The target was 5-formyltetrahydrofolate cyclo-ligase from Gammaproteobacteria.

Target sequence: MIQTLSKSDIRKNFLDKRLQLSFAQRFALSKKIHNNLIKQSAYRKSKNIGIFMPIQNEPILFLDHRKINYVPVIKNEHLQYCYLRKLLAQKSFNILEPIKKEHVQVKKLNLLIVPFIAFNEDLHRVGYGKGYFDRLLSLIVHQHYRPKIWGIGYQFQIYQNSFQDKSDIRLDKIITDRKIYE

Starting minibinder: DDDDDDRQARIAFGKHMLRQALKQIKGKPNREEEIAAIRKYGREYPRDSLKLSDEIFEELFEEALKEQ

This is the structural model for those sequences.
């Protein structure tokens, strides 16, 4: 009955579902995700956290002022993390301009919180298809000292079948509004 | 000043969140209902998460709404 979809088909279907959320629904689910996140002992122990700038109905992030927050920026087709406090106000569009000397070595972060369009119970995710997170994660995941890498998203983003390629990076944990996968 | 930089970052983050929310409802048949929800629930977000006053939230919201 259920056929294995391509990543492209999964991306389209699940993004459409996420974009159908009303703001009230998104807000309520995002609060539940946040509550599940902050209960994790490894989160409580983390000081330096890579977060993200939500787009296209990704979960609303509730900034934790007890943490030092960093956000990813694209530089030369690679993701780098910059200290959130040093990002200047958006001047014209929906993006923040990176400051060259403000990015941090990823290995110095304790935890990376990454979004996704879909995920499965094997702790793999489907992203936007640009490969930025996948390239970053592939560089760090096998290192002895590296951040924990957790996905956050909505429970409805679960896909029942495998979709990952051999080279795809498995996350350490996935937290939804209803469940924690580890 | 570190406090001013932190405040400017919180304003930028809040503005991003409002811009994205208003962008996602563009063209939807229930847009006015969604705008009301963004104003209602979005006010809680800047006050509690970003430590921004209701006055600043309203300014950011009106700016984001005009940018559509």
């Amino acid at each position: 009955m259920i056929q294995t979809l391509s990543k492209s088909d999964i991306r389209k279907n699940f993004l459409d579902k996420r974009l159908q959320l009303s703001f009230a629904q998104r807000f309520a689910l995002s609060k539940k995700i946040h509550n599940n996140l902050i209960k994790q002992s490894a989160y409580r122990k983390s000081k330096n956290i890579g977060i993200f700038m939500p787009i296209q109905n990704e979960p609303i992030l509730f900034l934790d002022h007890r943490k030092i927050n960093y956000v990813p920026v694209i530089k030369n087709e690679h993701l780098q993390y910059c200290y959130l406090r040093k990002l200047l106000a958006q001047k014209s569009f929906n993006i923040l301009e990176p400051i060259k000397k403000e990015h941090v070595q990823v290995k110095k972060l304790n935890l990376l919180i990454v979004p996704f369009i879909a995920f499965n119970e094997d702790l793999h995710r489907v992203g936007y298809g640009k490969g930025y997170f996948d390239r970053l994660l592939s560089l760090i995941v096998h290192q002895h000292y590296r951040p924990k890498i957790w996905g956050i998203g909505y429970q409805f983003q679960i896909y029942q079948n495998s979709f990952q390629d051999k080279s795809d990076i498995r996350l350490d944990k996935i937290i939804t509004d209803r469940k924690i996968y580890e | 000043d570190d406090d001013d930089d932190d405040r400017q970052a919180r304003i930028a983050f809040g503005k991003h969140m409002l811009r994205q929310a208003l962008k996602q409802i563009k063209g939807k048949p229930n847009r006015e209902e969604e705008i009301a929800a963004i104003r209602k629930y979005g006010r809680e977000y800047p006050r509690d998460s970003l430590k921004l006053s209701d006055e600043i939230f309203e300014e950011l919201f009106e700016e984001a709404l005009k940018e559509q």

Every structure and binding outcome described here was predicted by computation, not measured.

## Design 1: A9I+K28I

A9I+K28I ranked lower than the starting design, the first incumbent. In binder helix 1, Ile9 extended alanine's contact with target Arg85 to Leu84 and Lys86. In the binder's loop, Ile28 could not replace lysine's hydrogen bond to the target's Leu19 backbone, which may have outweighed the added packing.

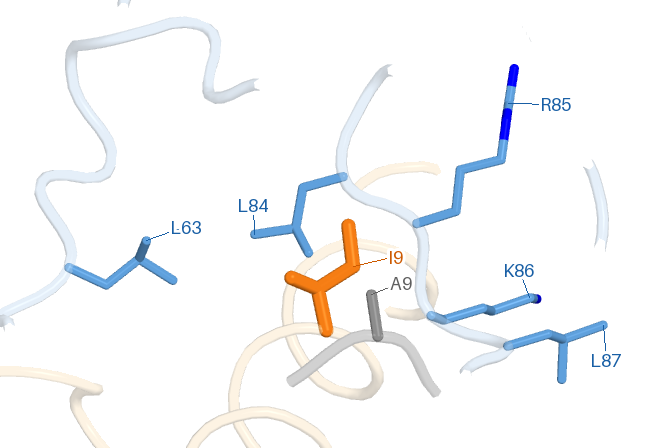
A9I near target Leu84, Arg85 and Lys86, with the old side chain gray, the new one orange and target residues blue. Only one of the repeated predictions is pictured each time, with dashes for its possible hydrogen bonds; the text counts only contacts that most of the models share.

## Design 2: D6E+K28E

D6E+K28E was a predicted loss. Binder Asp6 had rested against target Arg85, whereas Glu6 only grazed it and His65. Glu28 lost the bond to target Leu19, consistent with a backbone carbonyl needing a donor that glutamate lacks.

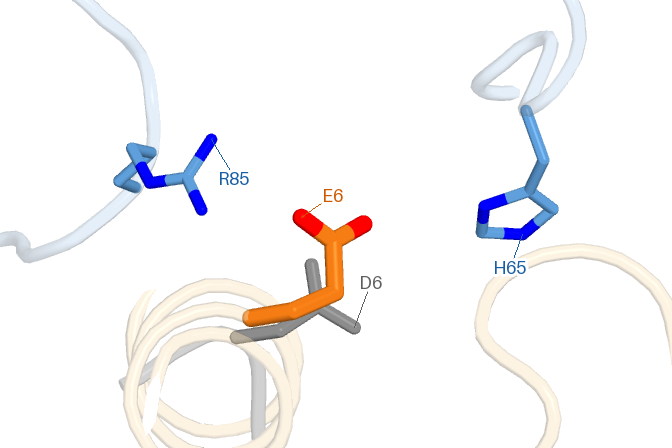
D6E beside target His65 and Arg85.

## Design 3: A9Y+I38L

A9Y+I38L ranked far lower. Binder Tyr9 reached beyond target Arg85 to Leu63, Leu84 and Leu88, while Leu38 in helix 2 still met target Phe23. Elsewhere, binder His16 lost its hydrogen bond to target Pro54, and binder Gln20 and Tyr41 left target Ile55 and Phe23, respectively. The new side chains may have unsettled the helices' fit.

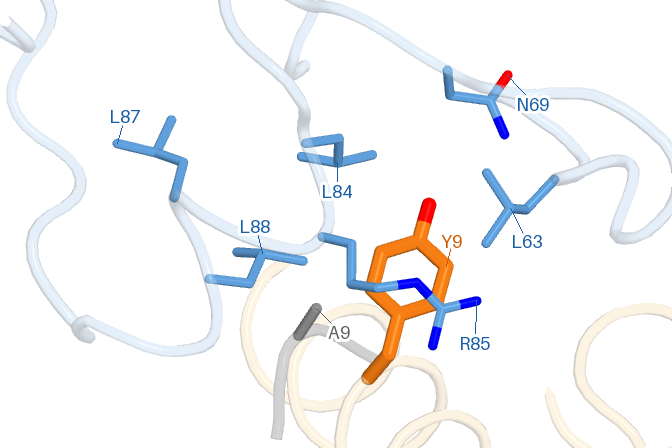
A9Y among target Leu63, Leu84, Arg85 and Leu88.

## Design 4: F13V+E34Y

F13V+E34Y was far inferior by the score. Binder Phe13 had packed against target Met53 and Leu63, while binder Glu34 had touched target Ser22 and hydrogen-bonded to the Phe23 backbone. The binder now sat differently, with Val13 on target Phe23, Phe27 and Ile60, and Tyr34 by target Phe93, Leu96 and Glu97.

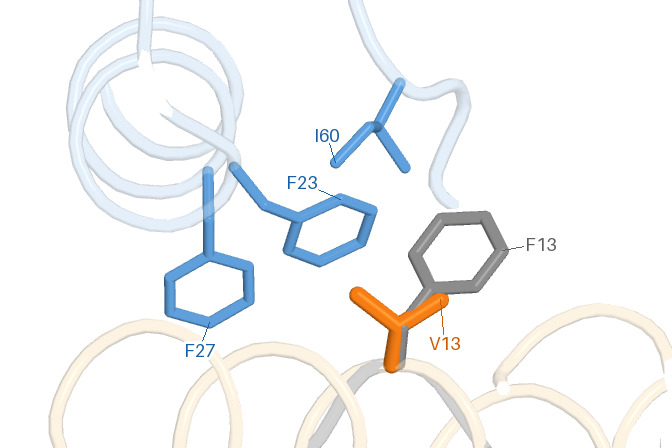
F13V near target Phe23, Phe27 and Ile60, with the old binder laid onto the new pose.

## Design 5: F13E+E34D

F13E+E34D brought a large predicted loss, and the binder could not be placed reliably, leaving no contacts to interpret. Plausibly, a charge at binder position 13 suited the target's hydrophobic patch poorly, and the shorter Asp34 fell short of the target backbone.

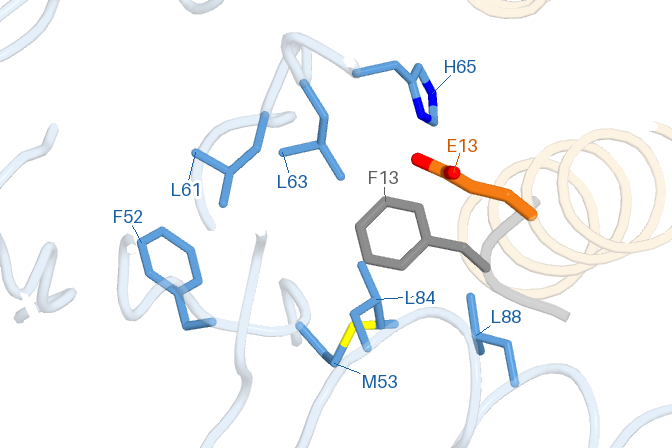
F13E with target Met53, Leu61, Leu63 and Leu84.

## Design 6: F13H+E34V

F13H+E34V was predicted to bind much more weakly. The binder shifted, its His13 lying against target Phe27 and Ile60 and its Val34 just brushing target Leu96. Every joint replacement of Phe13 and Glu34 had disrupted the pose, suggesting that at least one anchored it.

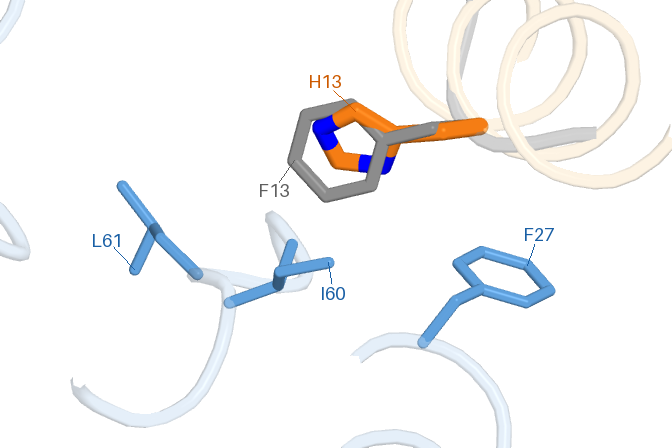
F13H near target Phe27, Ile60 and Leu61, with the old binder laid onto the new pose.

## Design 7: H16N+Q20M

H16N+Q20M ranked far below the incumbent. Binder His16 had packed against target Met53 and bonded to the Pro54 backbone; the smaller Asn16 scarcely reached Met53. Binder Met20 gave up glutamine's contact with target Ile55, and binder Met17 left target Pro54 and Ile60. The middle of helix 1 appeared to loosen.

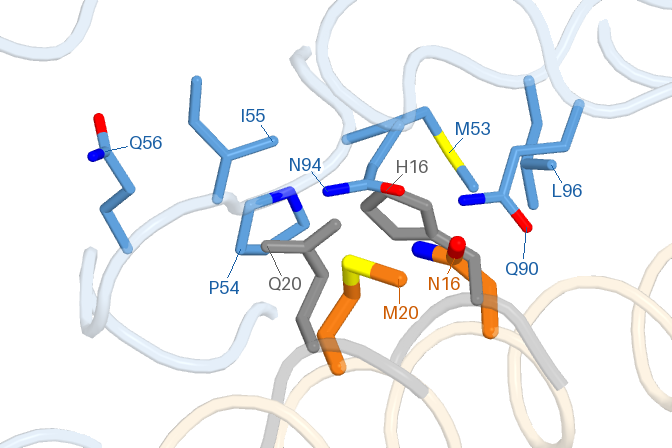
H16N+Q20M facing target Met53, Pro54 and Ile55.

## Design 8: I38N+K51Y

I38N+K51Y was a large predicted loss, with no dependable placement of the binder. Its Ile38 had covered target Phe23, and its loop residue Lys51 had lain against target His65. Polar asparagine probably made a poor partner for the phenyl ring, though either change could have been responsible.

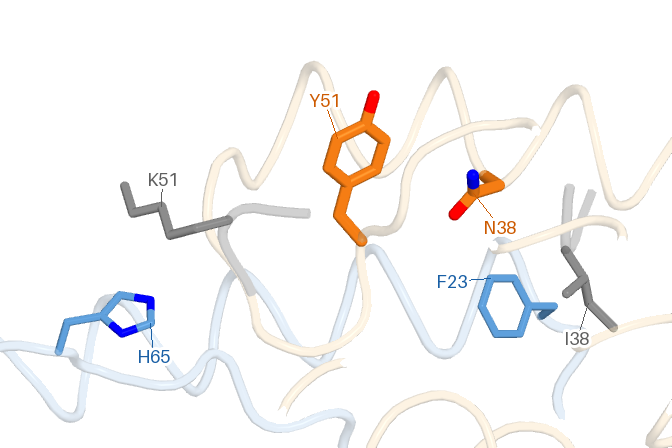
I38N+K51Y by target Phe23 and His65, with the variant laid onto the earlier pose.

## Design 9: Q24V+K28R

Q24V+K28R ranked higher and became the incumbent. In binder helix 1, Val24 kept glutamine's contacts with target Gln56 and Asn57 and added the hydrophobic Leu19. Binder Arg28 hydrogen-bonded to the target backbone at Leu21 as well as Leu19, as its broad guanidinium group can bridge carbonyls. Either change, or both, could have supplied the gain.

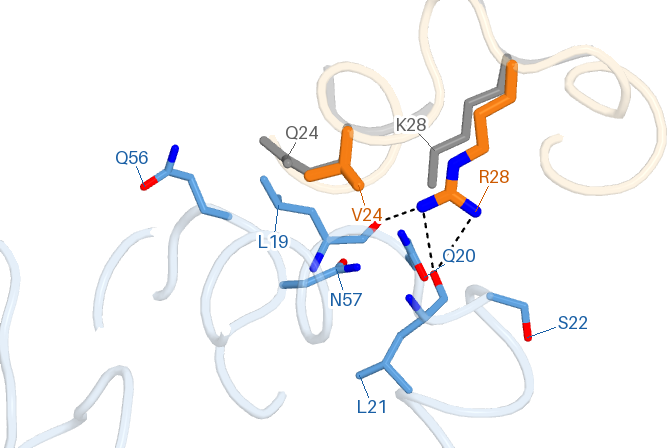
Q24V+K28R with target Leu19, Leu21, Gln56 and Asn57.

## Design 10: D6A+F13W

D6A+F13W ranked about level with the incumbent and was not kept. Binder Ala6, like the incumbent's aspartate, only skimmed target Arg85. Trp13 preserved phenylalanine's packing against target Met53, Pro54 and Leu63 and added Leu84, so the patch seemed to accept a larger aromatic ring.

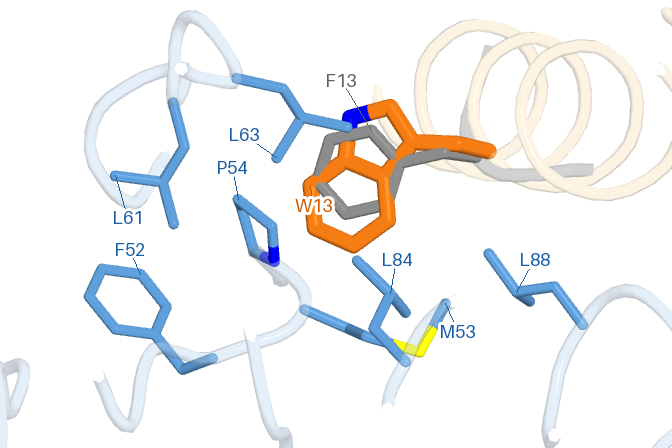
F13W among target Met53, Pro54, Leu63 and Leu84.

## Design 11: K15E+E34R

K15E+E34R was far inferior by the score, and no trustworthy pose emerged. Binder Lys15 had made no lasting target contact, so suspicion fell on Arg34, which could not accept a hydrogen bond from the target's Phe23 backbone. An indirect effect of Glu15 remained possible.

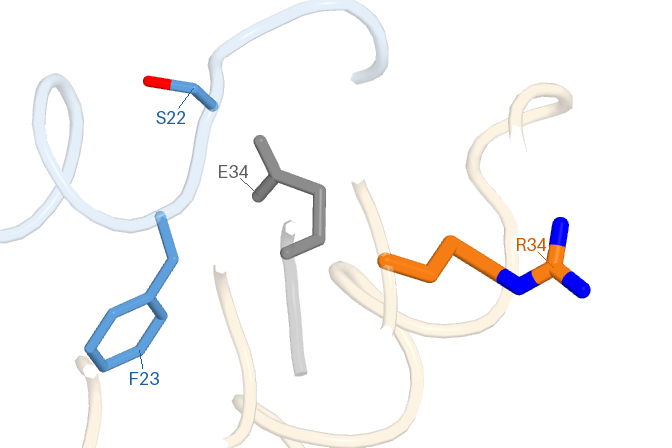
E34R by target Ser22 and Phe23, with the variant laid onto the earlier pose.

## Design 12: D5E+Y45G

D5E+Y45G was predicted to bind more tightly and became the incumbent. In binder helix 1, the longer Glu5 kept the salt bridge to target Lys86 and also packed against it. In helix 2, Gly45 surrendered tyrosine's packing against target Ile60, Leu61 and Phe62 and its bond to the Leu61 backbone. However, binder Pro46 now met target Ile60, and binder Phe13 traded target Leu63 for Leu61. Removing the ring may have let its neighbors settle in, although neither change was tested alone.

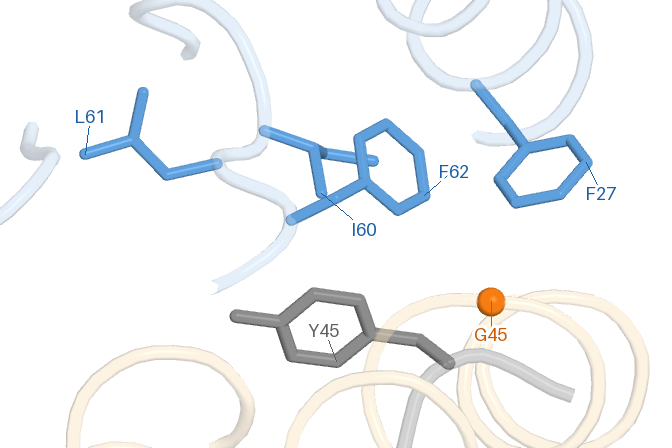
Y45G beside target Phe27, Ile60, Leu61 and Phe62.

## Design 13: E34Q+K51F

E34Q+K51F ranked far lower. Binder Gln34 retained the contacts with target Ser22 and Phe23, and Phe51 still touched target His65, so those contacts did not explain the drop. Losing glutamate's charge near the start of a target helix may have mattered, as may the separation of binder Arg10 and Ser49 from target His65.

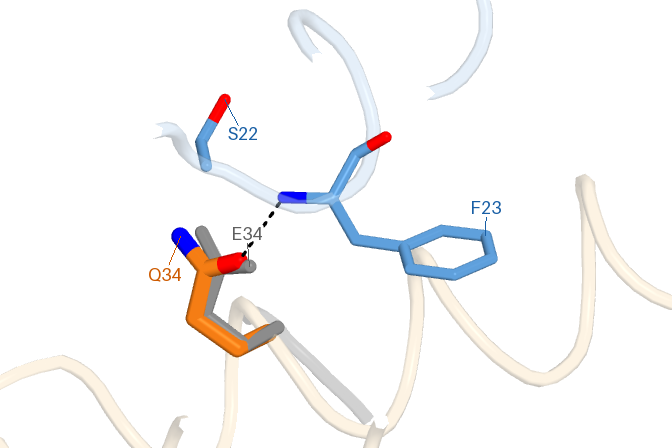
E34Q next to target Ser22 and Phe23.

## Design 14: E44I+G45F

E44I+G45F was inferior by the score. Binder Ile44 touched target Phe27 as glutamate had, and Phe45 restored aromatic packing against target Ile60, Leu61 and Phe62. Binder Pro46 and Arg10, however, lost target Ile60 and His65, respectively, again hinting that a ring here displaced more useful contacts.

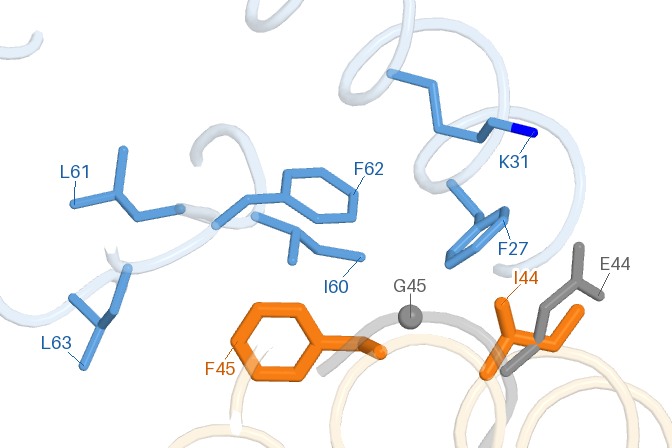
E44I+G45F against target Phe27, Ile60, Leu61 and Phe62.

## Design 15: R10Y+H16I

R10Y+H16I produced a large predicted loss. Binder Tyr10 exchanged arginine's contact with target His65 for Leu63 packing and a hydrogen bond to Asn69. Binder Ile16 still met target Met53 but could not bond to Pro54, and binder Ser49 lost its bonds to target Leu63 and His65. The new contacts apparently could not compensate.

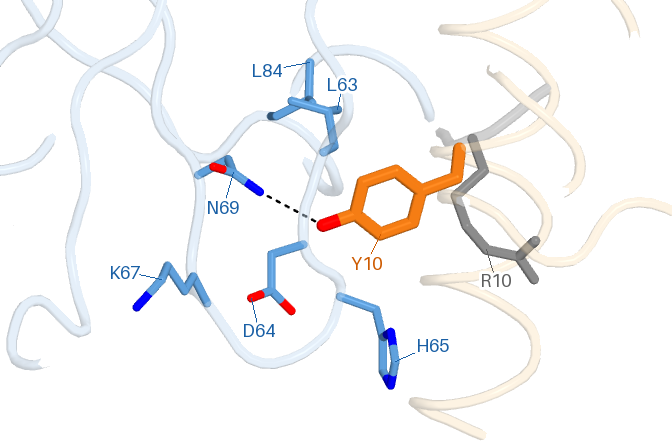
R10Y near target Leu63, His65 and Asn69.

## Design 16: E44G+P46I

E44G+P46I left the ranking essentially unchanged, and the incumbent stayed. In binder helix 2, Gly44 withdrew from close contact with target Phe27, and Ile46 lost proline's contact with target Ile60. Binder Met17 took up that packing and binder Ser49 bonded to the target's Leu61 backbone, perhaps offsetting the losses.

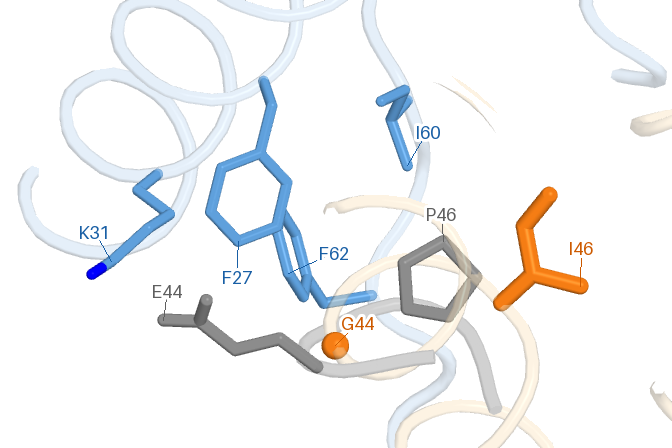
E44G+P46I with target Phe27, Ile60 and Phe62.

## The best design and its lessons

Design 12, carrying D5E+Q24V+K28R+Y45G, was the best overall and ranked far higher than the start.

Final sequence: DDDDEDRQARIAFGKHMLRQALKVIKGRPNREEEIAAIRKYGREGPRDSLKLSDEIFEELFEEALKEQ

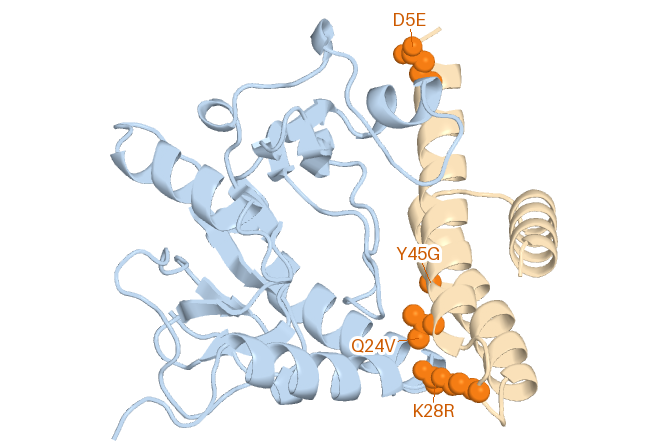
The final complex, with the target pale blue, the binder pale orange and side chains that differ from the start as orange spheres.

The predictions favored a hydrophobic center: a large aromatic at binder position 13 against target Met53 and nearby leucines, with binder Ile38 and Tyr41 covering target Phe23. Around it, they favored hydrogen bonds to the target backbone, from binder His16 to Pro54, Arg28 to Leu19 and Leu21, Glu34 to Phe23, and Ser49 to Leu63. The gains paired a compact hydrophobic Val24 with Arg28, and Glu5, by target Lys86, with a minimal residue at binder position 45.

The predictions disfavored designs that removed the binder's donor at 28, replaced His16 or Glu34, put small or polar residues at 13, or added bulk at 9 or 45. Because changes came in pairs, these assignments remained inferences. Extra packing was generally a poor trade when it cost hydrogen bonds to the target backbone.